Mutating a minibinder against polynucleotide 5'-kinase and 3'-phosphatase

Our target is polynucleotide 5'-kinase and 3'-phosphatase, modelled with this sequence: MIKLILTIGSAGAGKTTWTNKRCKDNIGKVAVVSLDNLRTTLFGDMDKKEFFSKLNDKETLALMKSMMEAQVISLSKQKQIKEIIICNTNFNLKTISEWKILADYYGMQFCYKLFEKQFDELVKINRDRPSCDRVPVSFLKLAVDLIPEVKIGLKDMPNCTKIGR

We start from this 80-residue minibinder: MSVLDVLKDFIEQLEIFRKNFVKSGDKKGAEEAAKLLKLLYDIREEVKKGGDWTAEEVSKEMKEFVKQHPDMFEFFLDVQ

Here is the predicted structure of the unmutated complex.
């Protein structure tokens, strides 16, 4: 049974590092799907600031979500693929539930990996990023403050496996 | 983090959200963004005059907005 794994956490919390290590340890068996990778593939010539001001809208989000869903569905049919990682922040319980419904329909095990770092640590990590990759600290705090509500919603979700390592 | 820094960050982002809601025809989202922008601009003027708003109180207002528009907030965070 293929695992569909959602990373859950703020920018700088370790999602990409963990995902990359999992791919490296399991060559050809782990596929990664993310909004950031799609933005880079589809609109990578555009400055991030320009992308955000012009394309951070409902139509572009709907397009990119539809593409991610198509990727996950196609990957679920590949015999070599053992894990599909959705490497997004995933702070949205509605979005998490939609992925669970898709996992159940296509016969995948629904999993999540929680990435929790203290706000002060996230601020330090964010500061060390290239300026084009930095999140405004005010939004970083807001994201951290939303995590407790997401954790409550996940505990109430049936057949949902937390990944520890 | 000062309350003026928090206001600056949230106002800048809300102006972008409002513009994008207008462009996409989301009249309700645009109206909600405009209402919060008006509130934040008023708070900024009060703070400039020595008002005692805290960063925490301002963040609470923004938190309520993002909870109503979680997809747009998540999108913003993920494409950074």
């Amino acid at each position: 049974m293929i695992k569909l794994i959602l990373t859950i956490g703020s920018a700088g919390a370790g999602k990409t590092t963990w995902t990359n290590k999992r791919c490296k340890d399991n060559i050809g068996k782990v596929a990664v799907v993310s909004l950031d990778n799609l933005r880079t593939t589809l609109f990578g010539d555009m400055d991030k600031k320009e992308f955000f001001s012009k394309l951070n809208d409902k139509e572009t989000l709907a397009l990119m979500k539809s593409m991610m869903e198509a990727q996950v569905i196609s990957l679920s049919k590949q015999k070599q693929i053992k894990e599909i990682i959705i490497c997004n922040t995933n702070f949205n319980l509605k979005t998490i539930s939609e992925w669970k419904i898709l996992a159940d329909y296509y016969g995948m095990q629904f999993c999540y990996k929680l990435f929790e770092k203290q706000f002060d640590e996230l601020v330090k990590i964010n500061r060390d990023r290239p300026s084009c990759d930095r999140v405004p600290v005010s939004f970083l705090k807001l994201a951290v403050d939303l995590i407790p509500e997401v954790k409550i919603g996940l505990k109430d979700m049936p057949n949902c496996t937390k990944i520890g390592r | 983090m000062s309350v003026l820094d928090v206001l600056k960050d949230f106002i800048e982002q809300l102006e972008i959200f409002r513009k994008n809601f207008v462009k996409s025809g989301d009249k309700k989202g645009a109206e909600e963004a405009a209402k919060l922008l008006k509130l934040l601009y008023d708070i900024r003027e009060e703070v400039k005059k020595g008002g005692d708003w805290t960063a925490e109180e301002v963040s609470k207002e923004m938190k309520e907005f993002v909870k109503q528009h979680p997809d747009m907030f998540e999108f913003f965070l993920d494409v950074q």

All structures and binding changes here are computed predictions, and none has been checked by measurement.

We begin with N20H and D26Q. On the binder's first helix, N20 hydrogen-bonds to the backbone of target N56 and touches D57, while binder loop residue D26 forms a salt bridge with target K58. The pair is predicted to weaken binding. The histidine keeps the backbone bond, but the glutamine has no lasting partner, and binder K23 loses its bridge to target D57. The lost charge pairs may be the cost, though we cannot separate the mutations. The starting design remains our reference, the best so far.

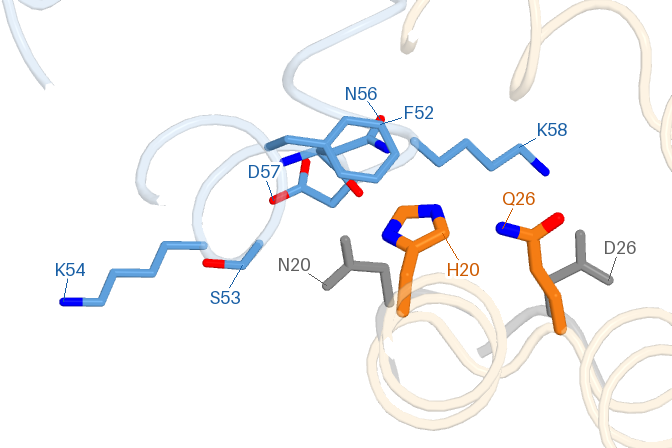
N20H and D26Q near target N56, D57 and K58, with old side chains gray, new ones orange and target residues blue. The close-ups each come from a single predicted structure, whose polar contacts are dashed; a bond that most other predictions lack is treated as absent in the text.

Next is D9H, also on the first helix, where the aspartate rests against target P136 and S138 and hydrogen-bonds to that serine. When D9H is applied, contact with the target is expected to weaken. The histidine touches only P136, which suggests that the bond to S138 matters. We keep the reference.

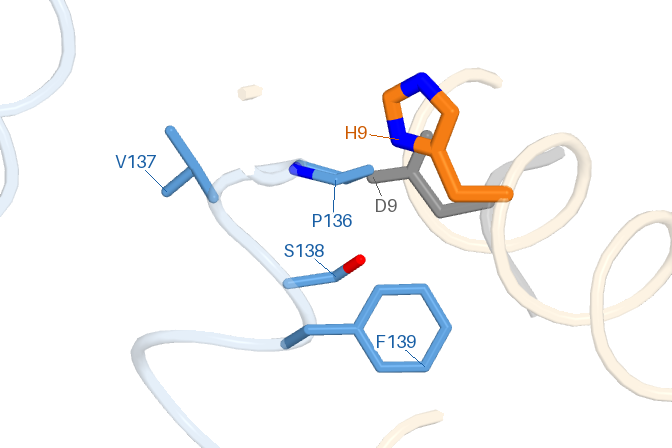
D9H beside target P136, V137, S138 and F139.

F73G and F75K take us to the fourth helix. Binder F73 lies against target F139, L142 and L146, and binder F75 against target F51, N56, T60, L61 and M64. When both mutations are introduced, the modelled complex is weaker. Glycine makes no stable contact, and lysine reaches only target L35 and L61. These largely oily patches probably need hydrophobic cover, so neither mutation stays.

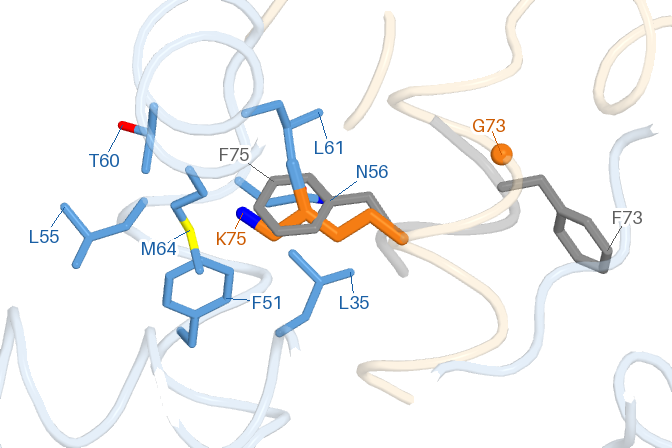
F75K and F73G, with target L35, F51, L61 and M64.

D9E returns to the binder aspartate that touches target P136 and bonds to S138. This mutant behaves as an improved binder in the prediction and becomes the reference. Glutamate keeps those contacts and adds hydrogen bonds to the backbone of target V137 and S138. Its extra methylene plausibly brings the carboxylate within reach of the backbone amides.

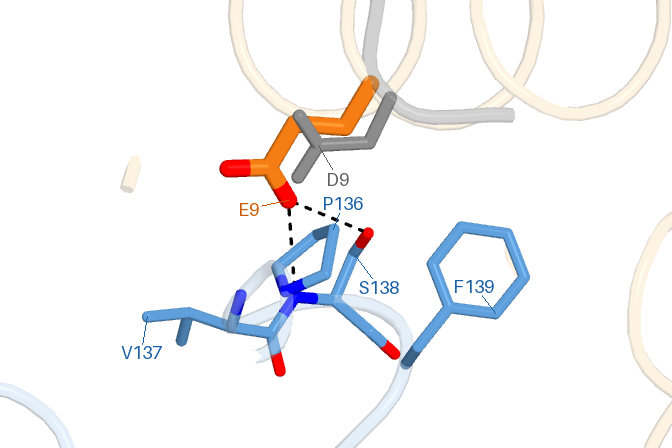
D9E alongside the target stretch from P136 to F139.

Now consider E9D, S59Q, F75L and Q80M together. Binder E9 holds target P136 through S138, and S59, on the third helix, grazes target L142. Binder F75 sits among target L35, F51, N56, L61 and M64, while the terminal Q80 touches target V135 and bonds through its backbone to K48. What this mutant does to predicted binding is improve it, and all four mutations enter the reference.

The restored aspartate gives up the bond to target V137, and the leucine fills much the same pocket, without M64. Binder Q59 bonds to the backbone of target S138 and touches K141. Binder M80 loses the K48 bond but lies against target V135, F139 and L140. The new hydrogen bond and hydrophobic packing may outweigh the losses, but no single mutation can take the credit.

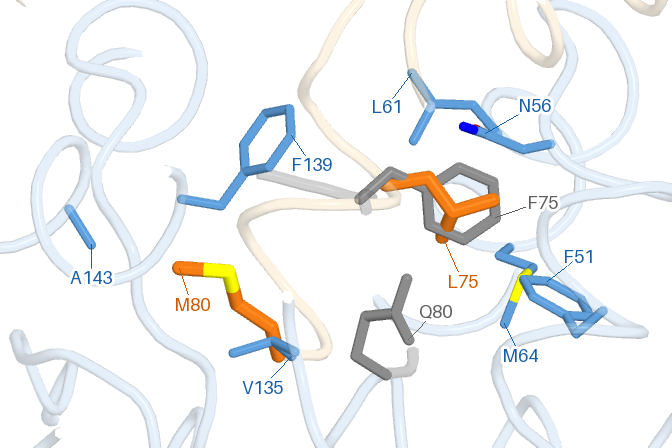
F75L and Q80M, with target F51, L61, V135 and F139.

F76Y adds a hydroxyl to a fourth-helix ring that leans on target F52 and F139. Here's what it does to this binder: it lowers predicted affinity. Tyrosine touches the same partners, so its contacts don't explain the result. Phenylalanine stays.

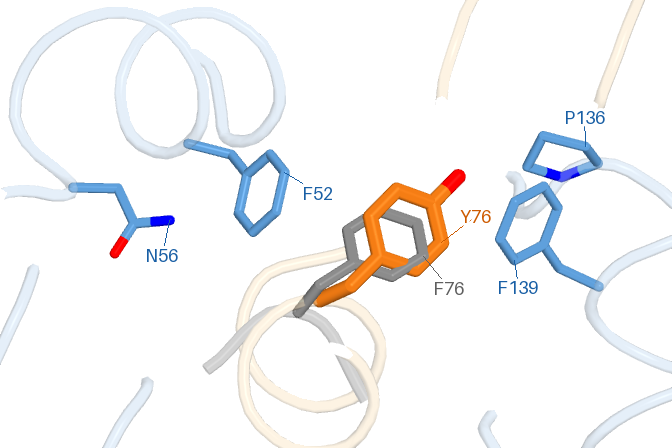
F76Y with target F52 and F139.

Take K63R with E74S. On the third helix, binder K63 touches target L142 and D145 and pairs with E149. On the fourth, E74 touches target L61, pairs with K65, and hydrogen-bonds to N92 and T95. These mutations are predicted to weaken binding greatly, and we drop them. Arginine switches its bridge to target D145 but approaches the positive K141, while serine hardly reaches the target. Both repulsion and the lost polar network could contribute.

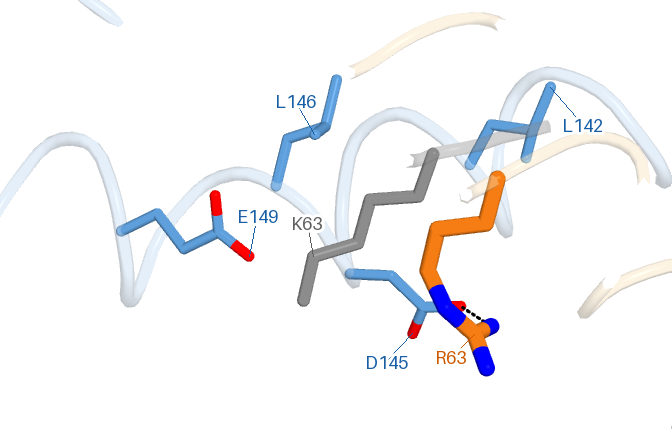
K63R near target L142, D145 and E149.

The next mutant combines D9S, K63Y, D71Q and E74R. The original residues engage target S138, E149, K94 and K65 respectively, the first by hydrogen bonds and the others by salt bridges. When these are applied, modelled contact with the target should weaken sharply. The binder shifts, its serine and glutamine merely brush the surface, and its tyrosine keeps only target L142. The arginine finds target E149, but that apparently cannot replace the original pairings. The reference stands.

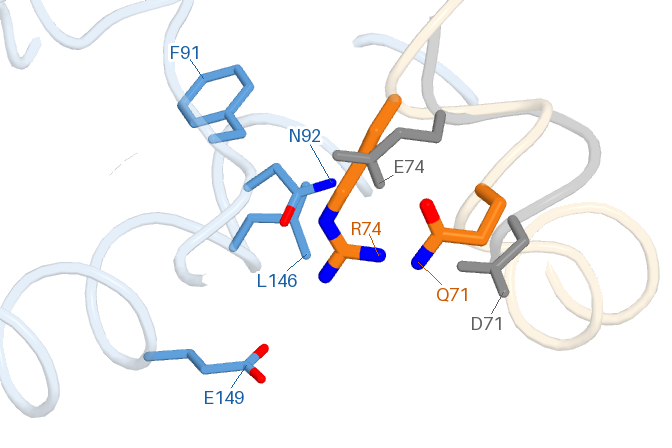
E74R and D71Q near target F91, N92 and E149, with the old binder laid onto the new pose.

E74W changes just the binder glutamate that links target K65, N92 and T95. When it is introduced, the predicted complex is weaker. Tryptophan only rests against N92, without the salt bridge or hydrogen bonds. This site seems to reward a carboxylate over bulk, and we retain E74.

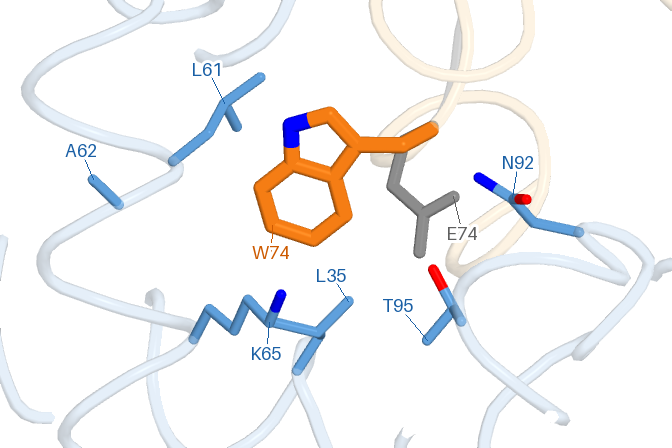
E74W among target L61, K65, N92 and T95.

Now come D9L, I16W, N20G and E74F. Along the binder's first helix, D9 bonds to target S138, I16 touches target S53, and N20 bonds to the target backbone at F52, S53 and N56. Binder E74 holds its network around target K65. In the prediction, this mutant behaves as a severely compromised binder, and we set it aside. It cannot be placed reliably, so we have no new contacts to read. Removing several polar anchors at once is a plausible cause.

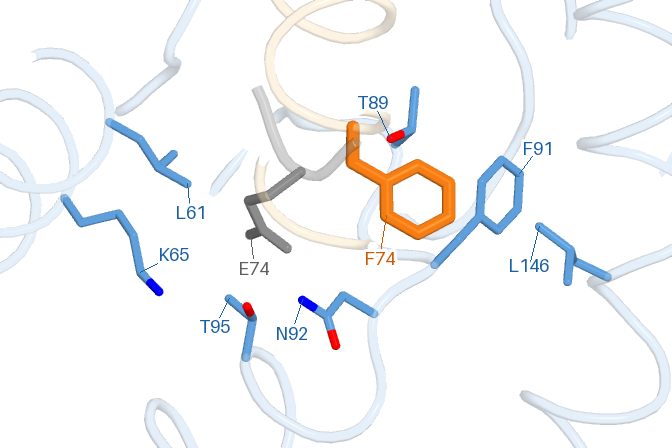
E74F with target K65, F91, N92 and T95.

Consider M1L, D26N, D71R and L75M. Binder M1 touches target V137 and S138, D26 skims target K58, D71 pairs with target K94, and L75 occupies the target's L35, F51 and L61 pocket. What this mutant does to computed binding, relative to the reference, is reduce it greatly. The new leucine keeps V137, the asparagine and arginine make only glancing contact, and binder M75 meets target F52 instead of the pocket. Losing both the bridge and the pocket may explain it. None is kept.

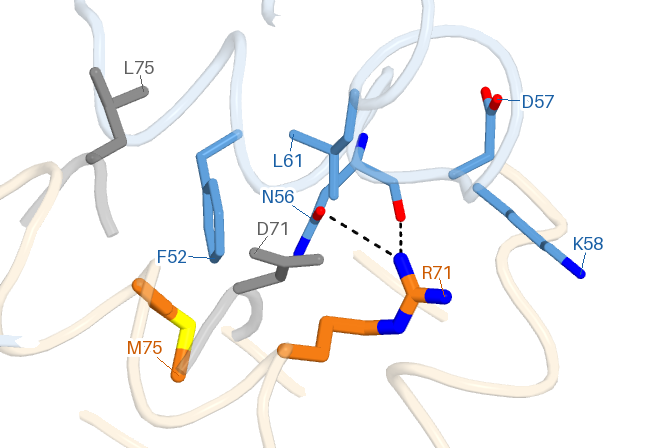
L75M and D71R near target F52, K58 and L61, with the old binder overlaid on the new pose.

F76K puts a lysine where the binder's ring meets target F52 and F139. Here's what that does: it lowers predicted affinity by a wide margin. Lysine leaves both aromatic partners for target L55 and N56, presumably because a flexible, charged chain is a poor substitute for ring-to-ring packing. The reference is unchanged.

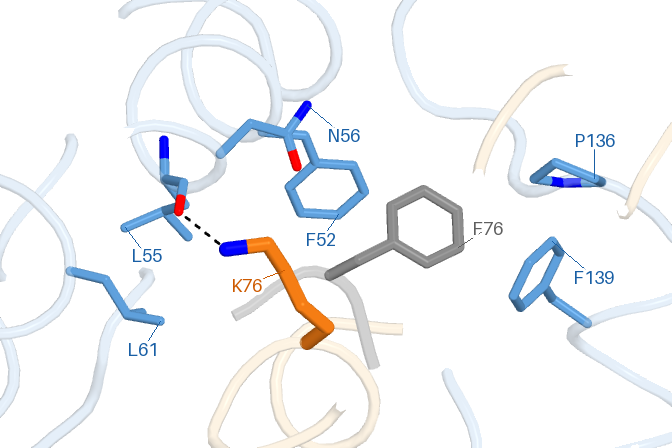
F76K with target F52, L55, N56 and F139.

Next we have F10K, K67R, L77V and D78T. Binder F10, on the first helix, touches target S138 and F139, and K67, on the third, pairs with target E149. On the fourth, L77 and D78 both bond to target T89, and D78 also contacts target L35 and N90. Together the mutations are predicted to weaken binding severely, and none is carried forward. No dependable bound arrangement emerges, so we can only guess at the cause, perhaps a charge beside target F139 or disturbed bonding around T89.

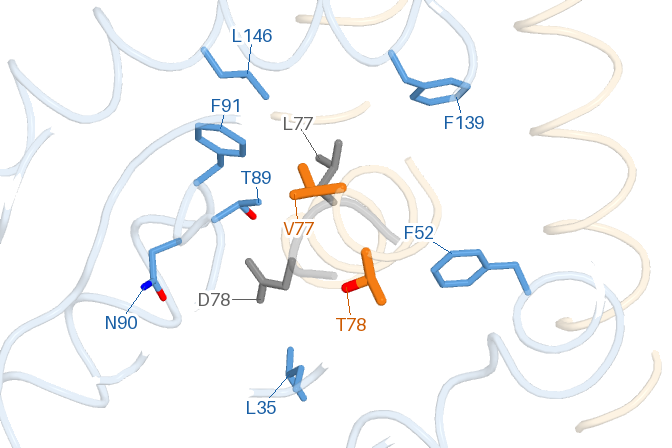
D78T and L77V near target L35, T89 and F91, with the mutant laid onto the earlier design's pose.

Now take K23R and L77F. Binder K23, on the first helix, has no persistent partner in this reference, and L77 bonds to target T89 only through its backbone. When the pair is applied, contact with the target is expected to strengthen, and this becomes the reference. Arginine bonds to the target backbone at S53, K54 and N56 and pairs with D57. Phenylalanine nestles against target T89, F91, L142, A143 and L146. A guanidinium offers several hydrogen-bond donors and a ring covers more hydrophobic surface, so either or both may help.

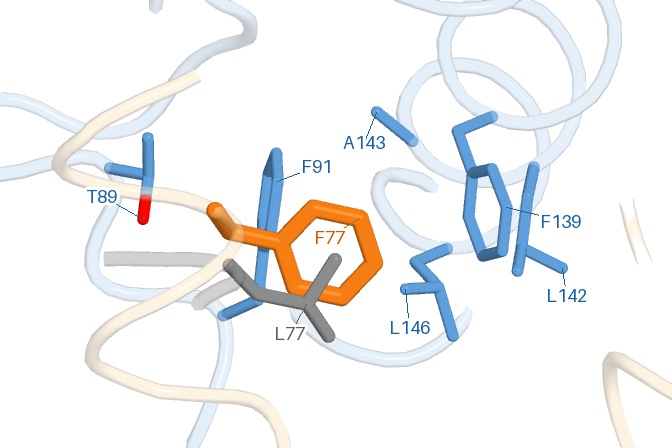
L77F among target T89, F91, L142, A143 and L146.

F76Y now comes with D78N. Binder F76 contacts target F52 and F139, while D78 touches target L35, N88 and T89 and hydrogen-bonds to T89. When both are introduced, the predicted complex is essentially no different in strength, so the reference stays. Tyrosine keeps its aromatic partners, and asparagine keeps the T89 bonds, suggesting that charge is dispensable there. Why F76Y cost something earlier but this pair does not is unclear, since the reference has also changed.

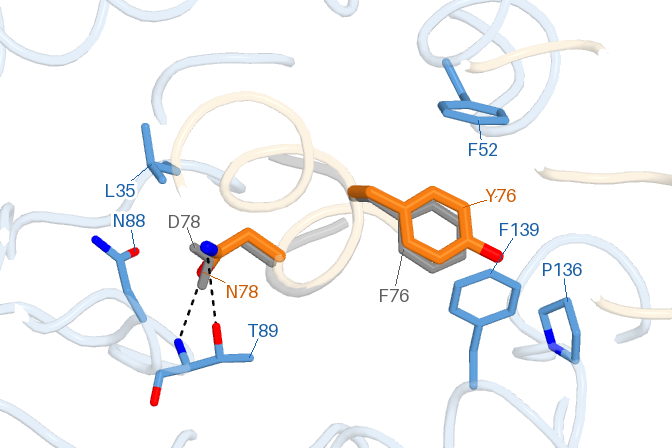
D78N and F76Y with target L35, F52, T89 and F139.

The best design therefore carries K23R, S59Q, F75L, L77F and Q80M, with position 9 back at aspartate. It is predicted to bind far better than the starting design, with a confidently modelled interface.

Here is its sequence: MSVLDVLKDFIEQLEIFRKNFVRSGDKKGAEEAAKLLKLLYDIREEVKKGGDWTAEEVQKEMKEFVKQHPDMFELFFDVM

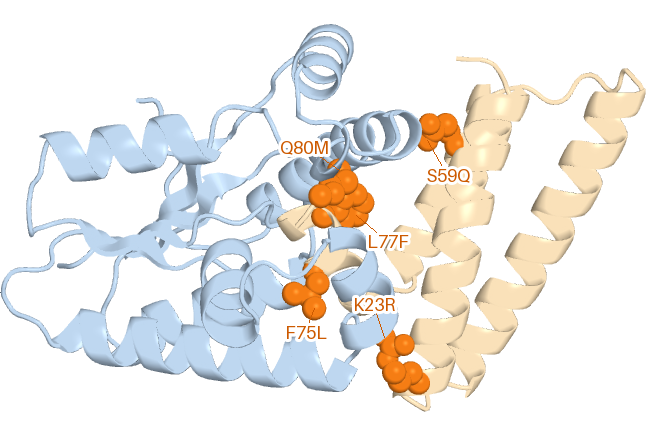
The whole final complex, with the target pale blue, the binder pale orange and side chains that differ from the start as orange spheres.

So what does this target want? The predictions favor hydrophobic side chains on the binder's fourth helix: leucine at 75 for the pocket around target F51 and L61, phenylalanine at 76 against target F52 and F139, and phenylalanine at 77 against target F91 and L146. Methionine at 80 extends that surface, though the choices at 75, 77 and 80 were tested only alongside other mutations.

Around that core, they favor matched polar groups: an acid at binder position 9 for target S138, with glutamate ahead when tested alone, and glutamate at 74 for target K65, N92 and T95. Combined mutants give more tentative support to the binder's N20, R23, Q59, K63 and D71, and to aspartate or asparagine at 78. What they advise against is putting lysine in place of the hydrophobic anchors, or trading the acids at 9 and 74 for side chains that cannot keep their bonds.